Researcher: A tryptophan sits in a loop at this site, among many acidic residues. The target is a SUKH-4 immunity protein from Actinomycetes, possibly a single domain, and the binder is a nanobody, numbered sequentially.

Target: MSDWEQFLDRVPWFGGTAVAGEAKPWTRGPVPGLPALSALLGSATVTPVSEDGEAYELLTWGPPEDRRGWLCHPPRQEGTEEFHPIHRAFLAVCGGITEWFGEPGSWWRNLDEVLTADIANMQLSEVLDAGLEVPVQADEYYVVAVEANGNLTLAHHRSGRLLLFAQDHAFTGATPLPDCPPLLTIDEIPDLATWIETCAPAHQP

Starting nanobody: QVQLQESGGGLVQPGGSLRLSCAASGSTSSIKFTGWYRQPPGKQREWVATIHRDGRLEYADSVKGRFAISRDNAKNTVYLQMNDLKPEDTAVYYCNALARGRLSWGQGTQVTVSS

Here is the predicted structure of the unmutated complex.
Amino acid sequence: MSDWEQFLDRVPWFGGTAVAGEAKPWTRGPVPGLPALSALLGSATVTPVSEDGEAYELLTWGPPEDRRGWLCHPPRQEGTEEFHPIHRAFLAVCGGITEWFGEPGSWWRNLDEVLTADIANMQLSEVLDAGLEVPVQADEYYVVAVEANGNLTLAHHRSGRLLLFAQDHAFTGATPLPDCPPLLTIDEIPDLATWIETCAPAHQP
Amino acid sequence: QVQLQESGGGLVQPGGSLRLSCAASGSTSSIKFTGWYRQPPGKQREWVATIHRDGRLEYADSVKGRFAISRDNAKNTVYLQMNDLKPEDTAVYYCNALARGRLSWGQGTQVTVSS
């Protein structure tokens, strides 16, 4: 079975009109600043996909009978000038993840969109109630991941500092900020680069 | 893009029921999930329930067993059936949808639970 056929067996709700093209090996080279991601993607196969005039790519790796991967947007350079440099480096080779081929692990578990340019246009200042004071500059944090339950993963666009915004405050491995319970740091994952480098490889079987 | 419009809010007594509707228009085939949120007076907006494209349902603990989310694909409408309503359920209820990496929100519908 092709990678696209294996994907549709596991994600049968995706795009009944989607058409896959020829799968090709990864040729985009390493991602500066993200060596673990680069090692993962270096083993990938890229399948172009079209659905109703929209372009996607299925990135896949793993044994031939048990493929894993990501359904992604194509690489993107336009409209990314305000994003953290590590995010832009990621977008140069992968336009962000919109569907999972196989269950992701680690802090990417339950995420529905990861690192796409469109979600990155949302800022922390847009999700806070009026009058809620936060111990950070809310217009300097933007969205790098979305969960269906309303939780967000945020990065600082200069430093790459990583925060969770979560209505439920009880997370194993995350610590609320002082005087701001909806914002949390993730233990041992202080920034965007670390988040990518520990979470992306955790998607492997 | 996707546009969302909520309806079905109103005044109800404790123990009563309401059904909210979230009607979607535009590129609705690309919707990955539709969620319900509420903002009680003077509080943060909070998540209530989600229905995923594949039919999985998720609920906040505060509404499990009382609220039910469902979808009618032919009408591009997601429903929130709210039963056994309590004064603390008083809020503006919003729906949202994620489609092609963009969150779209409706304008909200007021639910008031008061005797």

Modeller: That tryptophan is the target's W13. Every structure and binding outcome here is a computational estimate, with nothing measured. Each mutant is made from the running best nanobody and compared with it.

Researcher: What does R53N do in CDR2?

Modeller: It is computed to be unfavorable. R53 lies against the target's W13, which asparagine only grazes, probably because it is shorter. Framework Y37 gains contact with the target's N149, but the starting design stays.

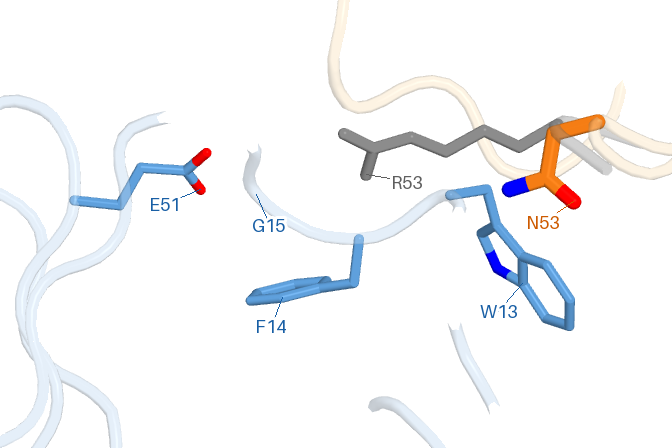
R53N near target W13 and E51, with the old side chain gray, the new one orange and target residues blue. Here and below, any dashes link polar atoms that lie close in one sampled model; the text goes by what most predictions agree on, which may be fewer bonds.

Researcher: And F33Y/R53Y?

Modeller: The pair is computed to be strongly unfavorable, with no reliable binding pose. F33, in CDR1, rests on the target's D112, V146, E147 and A148. An added hydroxyl may fit poorly there, but R53 is replaced too, so either mutation could be responsible.

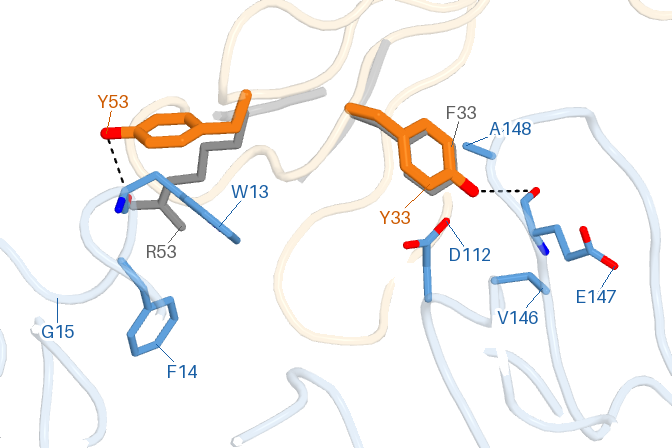
F33Y/R53Y with target W13, D112 and V146 to A148.

Researcher: What about L98N/R100V in CDR3?

Modeller: Very unfavorable, by the computation, and no dependable pose emerges. L98 leans on the target's E113, while R100 contacts its E54 and hydrogen-bonds to its Y56. Valine cannot make that bond and asparagine offers less nonpolar surface than leucine, so both may cost something.

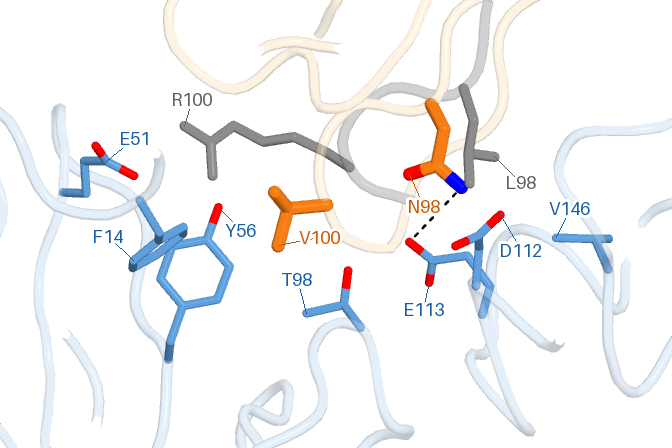
L98N/R100V with target E51, Y56 and E113.

Researcher: How does H52Y/L103M fare?

Modeller: It is computed to be highly unfavorable, leaving the placement uncertain. H52 in CDR2 only brushes the target's D112 and A148, and L103 in CDR3 rests on its M122. Tyrosine may be too large, or methionine too flexible.

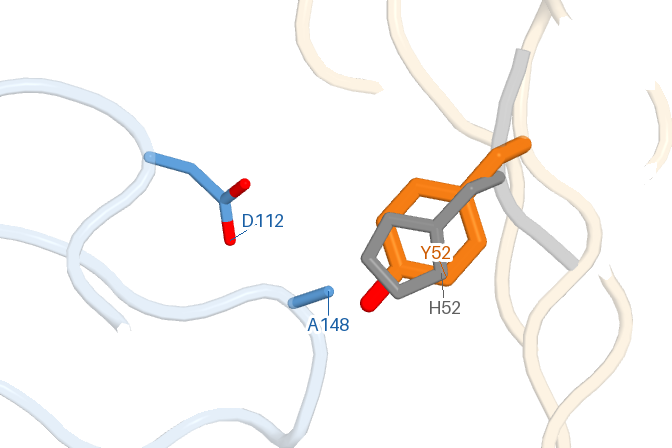
H52Y beside target D112 and A148.

Researcher: And S30R/H52L?

Modeller: This is computed to be favorable and becomes the running best. L52 settles onto the target's A148, a nonpolar match closer than histidine's. In CDR1, S30 has no lasting contact, whereas R30 just reaches the target's Y56 and brings positive charge toward an acidic surface. L98 loses its packing on the target's E113. Either mutation could supply the gain, and both carry forward.

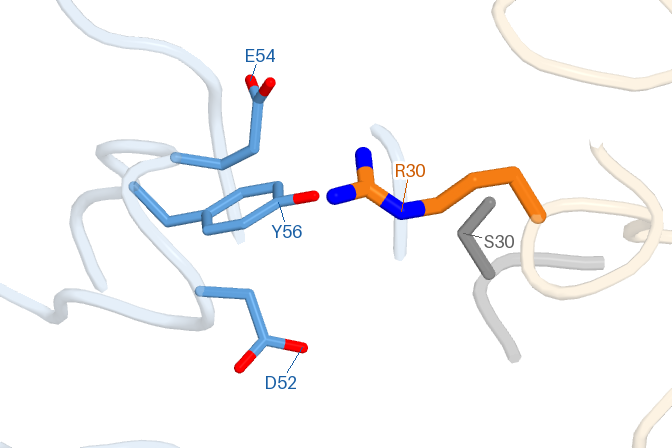
S30R near target D52, E54 and Y56.

Researcher: What happens with L52F/G101M?

Modeller: The computed effect is sharply unfavorable, without a trustworthy pose. Phenylalanine replaces the leucine on the target's A148, and methionine adds a side chain where CDR3's G101 skims the target's D118, I119 and M122. Crowding is plausible at either place.

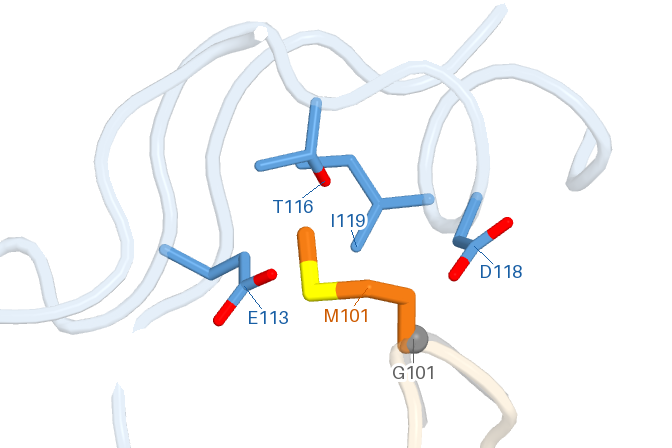
G101M laid onto the earlier design's pose, near target D118 and I119.

Researcher: And K32N/R100K?

Modeller: That mutant is computed to be very unfavorable, with no convincing pose. K32, in CDR1, hydrogen-bonds to the backbone of the target's T98 and D112 and forms a salt bridge with its E113. Neutral, shorter asparagine probably cannot replace that network. Lysine keeps the charge R100 uses against the target's E54, though with different geometry, so it may contribute too.

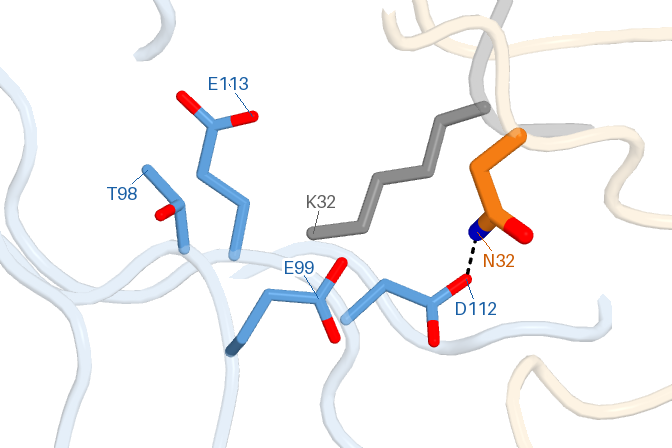
K32N with target T98, D112 and E113.

Researcher: What of D54Y/G101V?

Modeller: Strongly unfavorable in the computation, and the pose is unresolved. The binder's D54, in CDR2, lies on the target's W13, where a ring seems chemically reasonable. Branched valine may crowd the target near I119 or restrict the loop's backbone, though the pairing prevents a firm attribution.

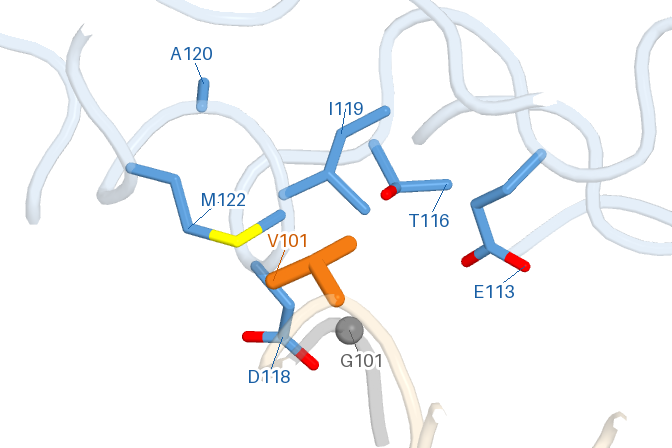
G101V laid onto the earlier design's pose, near target D118, I119 and M122.

Researcher: How about G101F/R102Y?

Modeller: This is computed to be highly unfavorable, again without a reliable pose. The binder's G101 and R102 both touch the target lightly around M122. Every replacement of the glycine so far accompanies a large loss, suggesting little room, although each comes with another mutation.

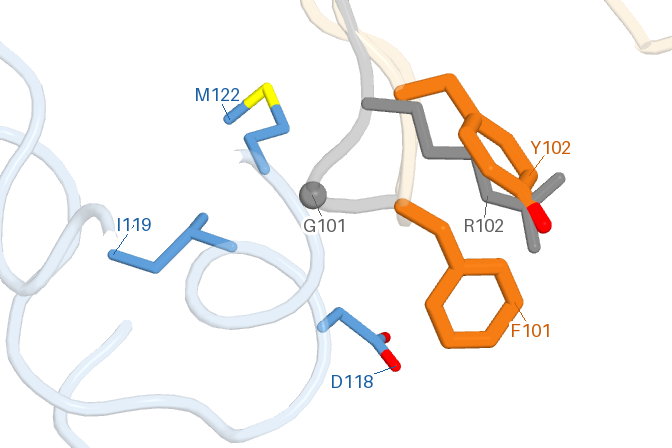
G101F/R102Y laid onto the earlier design's pose, by target D118, I119 and M122.

Researcher: And R30S/F33W?

Modeller: A heavily unfavorable result is computed, with no secure placement. Serine at binder position 30 is compatible with a pose in the starting design, so suspicion falls more on tryptophan, which may be too big for F33's place against the target's D112, E147 and A148.

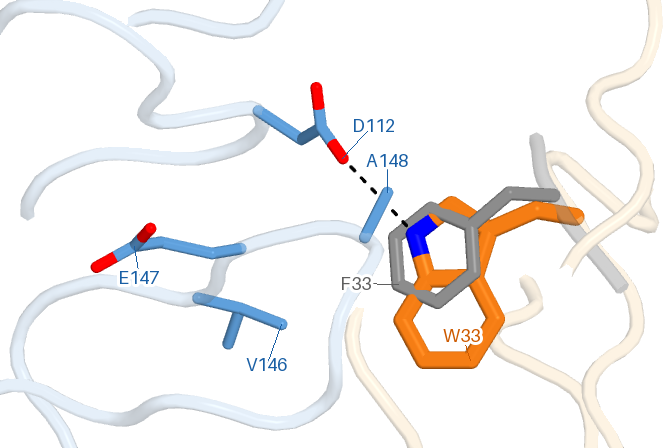
F33W against target D112, E147 and A148.

Researcher: What does F33M/L103M give?

Modeller: It is computed to be very unfavorable, and no credible pose results. Both methionines stay nonpolar, but they give up a flat ring on the target's A148 and a branched side chain on its M122. Shape may matter at either position.

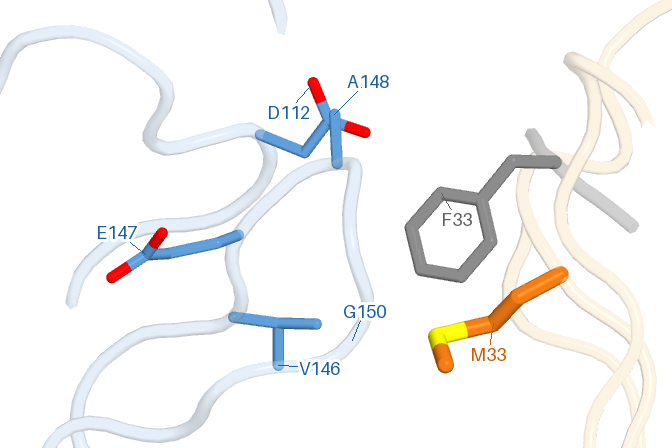
F33M with target V146, E147 and A148.

Researcher: And D54V alone?

Modeller: That is computed to be about neutral, so the running best stays. Valine rests on the target's W13 just as aspartate does, suggesting this contact does not need the charge.

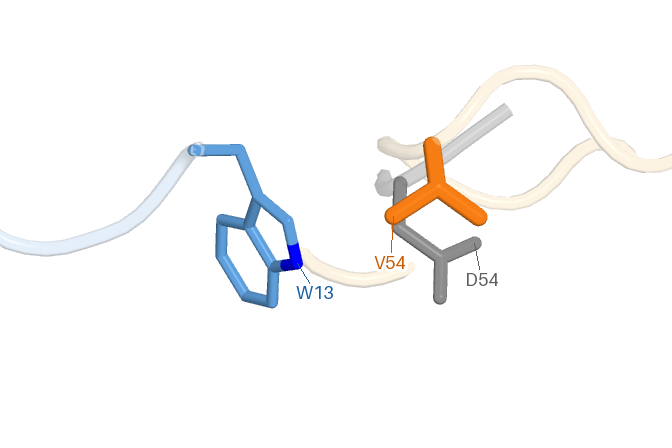
D54V beside target W13.

Researcher: What about F33R?

Modeller: On its own, it is computed to be strongly unfavorable, with no dependable pose. Although the target's D112 and E147 are acidic, F33 packs against them and A148. Arginine's charge apparently cannot make up for the ring's fit.

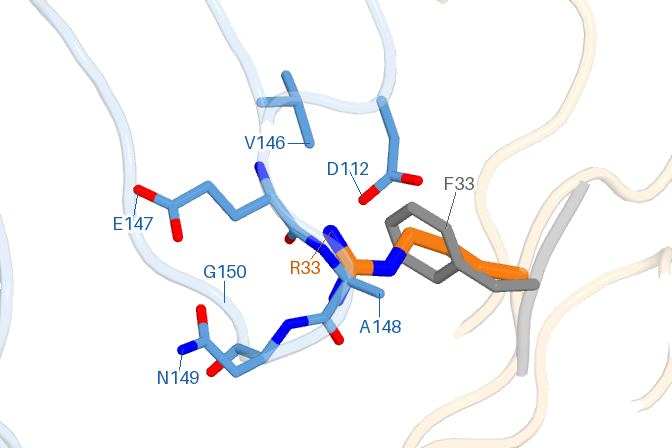
F33R laid onto the earlier design's pose, near target D112, E147 and A148.

Researcher: How does L103Y turn out?

Modeller: The computation finds it favorable, and it joins the running best. Tyrosine contacts the target's M122, as leucine does. The contacts alone do not explain the gain, though a broad aromatic face often suits methionine's sulfur-containing side chain.

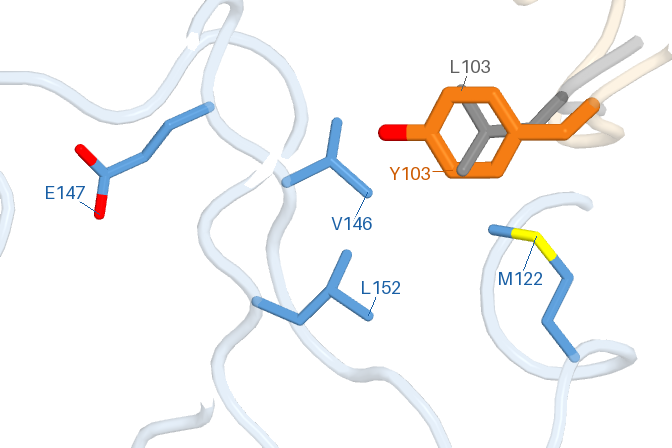
L103Y with target M122, V146 and L152.

Researcher: And F33D/R100Q?

Modeller: This pair is computed to be highly unfavorable and yields no reliable pose. Aspartate replaces a ring resting on the target's V146 and A148, while glutamine cannot keep R100's salt bridge to the target's E54. Both make the binder more negative, which probably suits this acidic site poorly.

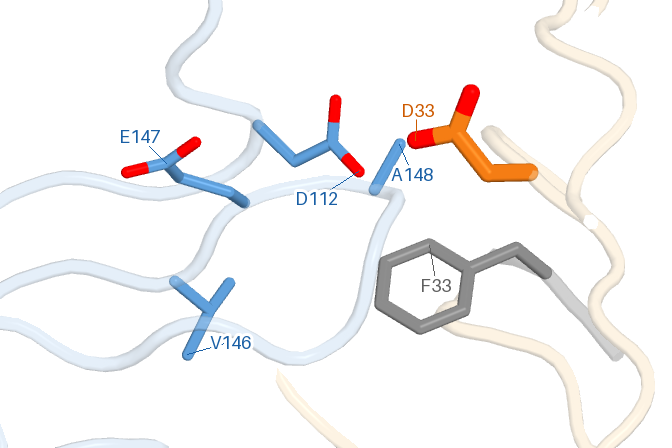
F33D near target D112, V146 and A148.

Researcher: What happens with D54W/L98Y?

Modeller: It is computed to be favorable, and both mutations enter the running best. W54 keeps the contact with the target's W13 and extends to its E99. Where L98 only grazes the target's M122 and V146, Y98 lies against its E113 and hydrogen-bonds to it. The binder's R100 gains a salt bridge to the target's D118, although the binder's E58 now sits near the like-charged target D112. Either ring may account for the improvement.

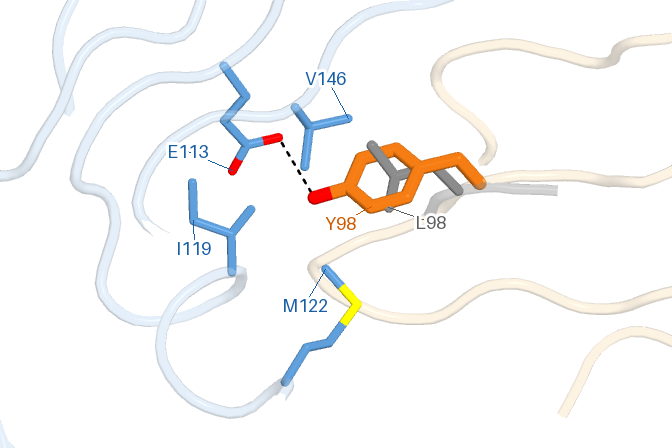
L98Y with target E113, M122 and V146.

Researcher: And F33Y/R56G?

Modeller: Very unfavorable, as computed. Y33 packs on the target's D112 and A148 and hydrogen-bonds to its E147 backbone, but glycine removes the salt bridge from CDR2's R56 to D112. K32 also loses a hydrogen bond to the target's T98 and its salt bridge to E113. These losses seem to outweigh relief of the binder's E58 repulsion and a new backbone hydrogen bond from framework R45 to the target's D129. Neither mutation can be blamed alone.

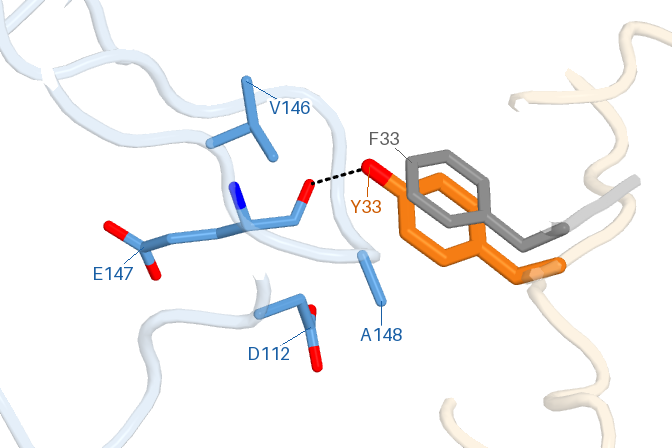
F33Y with target D112, E147 and A148.

Researcher: What does L52W do?

Modeller: It is computed to be strongly unfavorable. Tryptophan keeps leucine's contact with the target's A148, adds packing and a hydrogen bond to its D112, and the binder gains some packing elsewhere. Yet R56 loses its salt bridge to D112, and K32 loses the same hydrogen bond and salt bridge as in the previous mutant. The large ring probably displaces more valuable interactions.

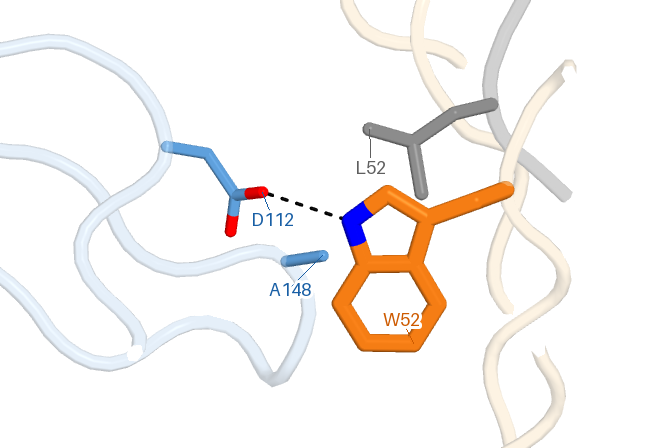
L52W beside target D112 and A148.

Researcher: Which design is best overall?

Modeller: The one carrying S30R/H52L/D54W/L98Y/L103Y. Its predicted binding is far better than the start's, with a confidently modelled interface.

Final nanobody: QVQLQESGGGLVQPGGSLRLSCAASGSTSRIKFTGWYRQPPGKQREWVATILRWGRLEYADSVKGRFAISRDNAKNTVYLQMNDLKPEDTAVYYCNAYARGRYSWGQGTQVTVSS

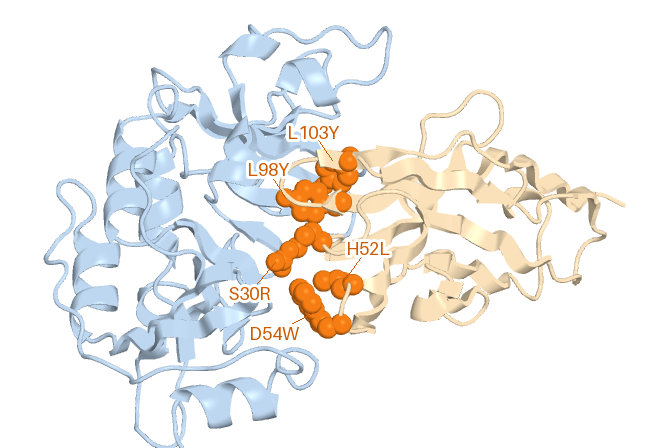
The final complex, with the target pale blue, the binder pale orange and side chains that differ from the start as orange spheres.

Researcher: So what does this target want from a binder?

Modeller: The predictions favor long, positive side chains facing its acids. Naming the binder residue first, K32 pairs with E113 and bonds to T98 and the D112 backbone, R56 pairs with D112, R100 with E54 and D118, R30 with E54, R53 with E51, and R45 with D129.

They also favor a close fit around the target's A148, supplied by the binder's F33, T50 and L52, with framework W47 on N149 and Y37 bonding to the G150 backbone. Aromatic rings suit other positions: Y103 on M122 and, supported only as a pair, W54 on W13 and Y98 on E113.

They argue against replacing F33, putting a large ring at binder position 52, shortening R53 or disturbing the K32 and R56 salt bridges. Keeping G101 and R100 also looks safer, though that evidence comes only from double mutants.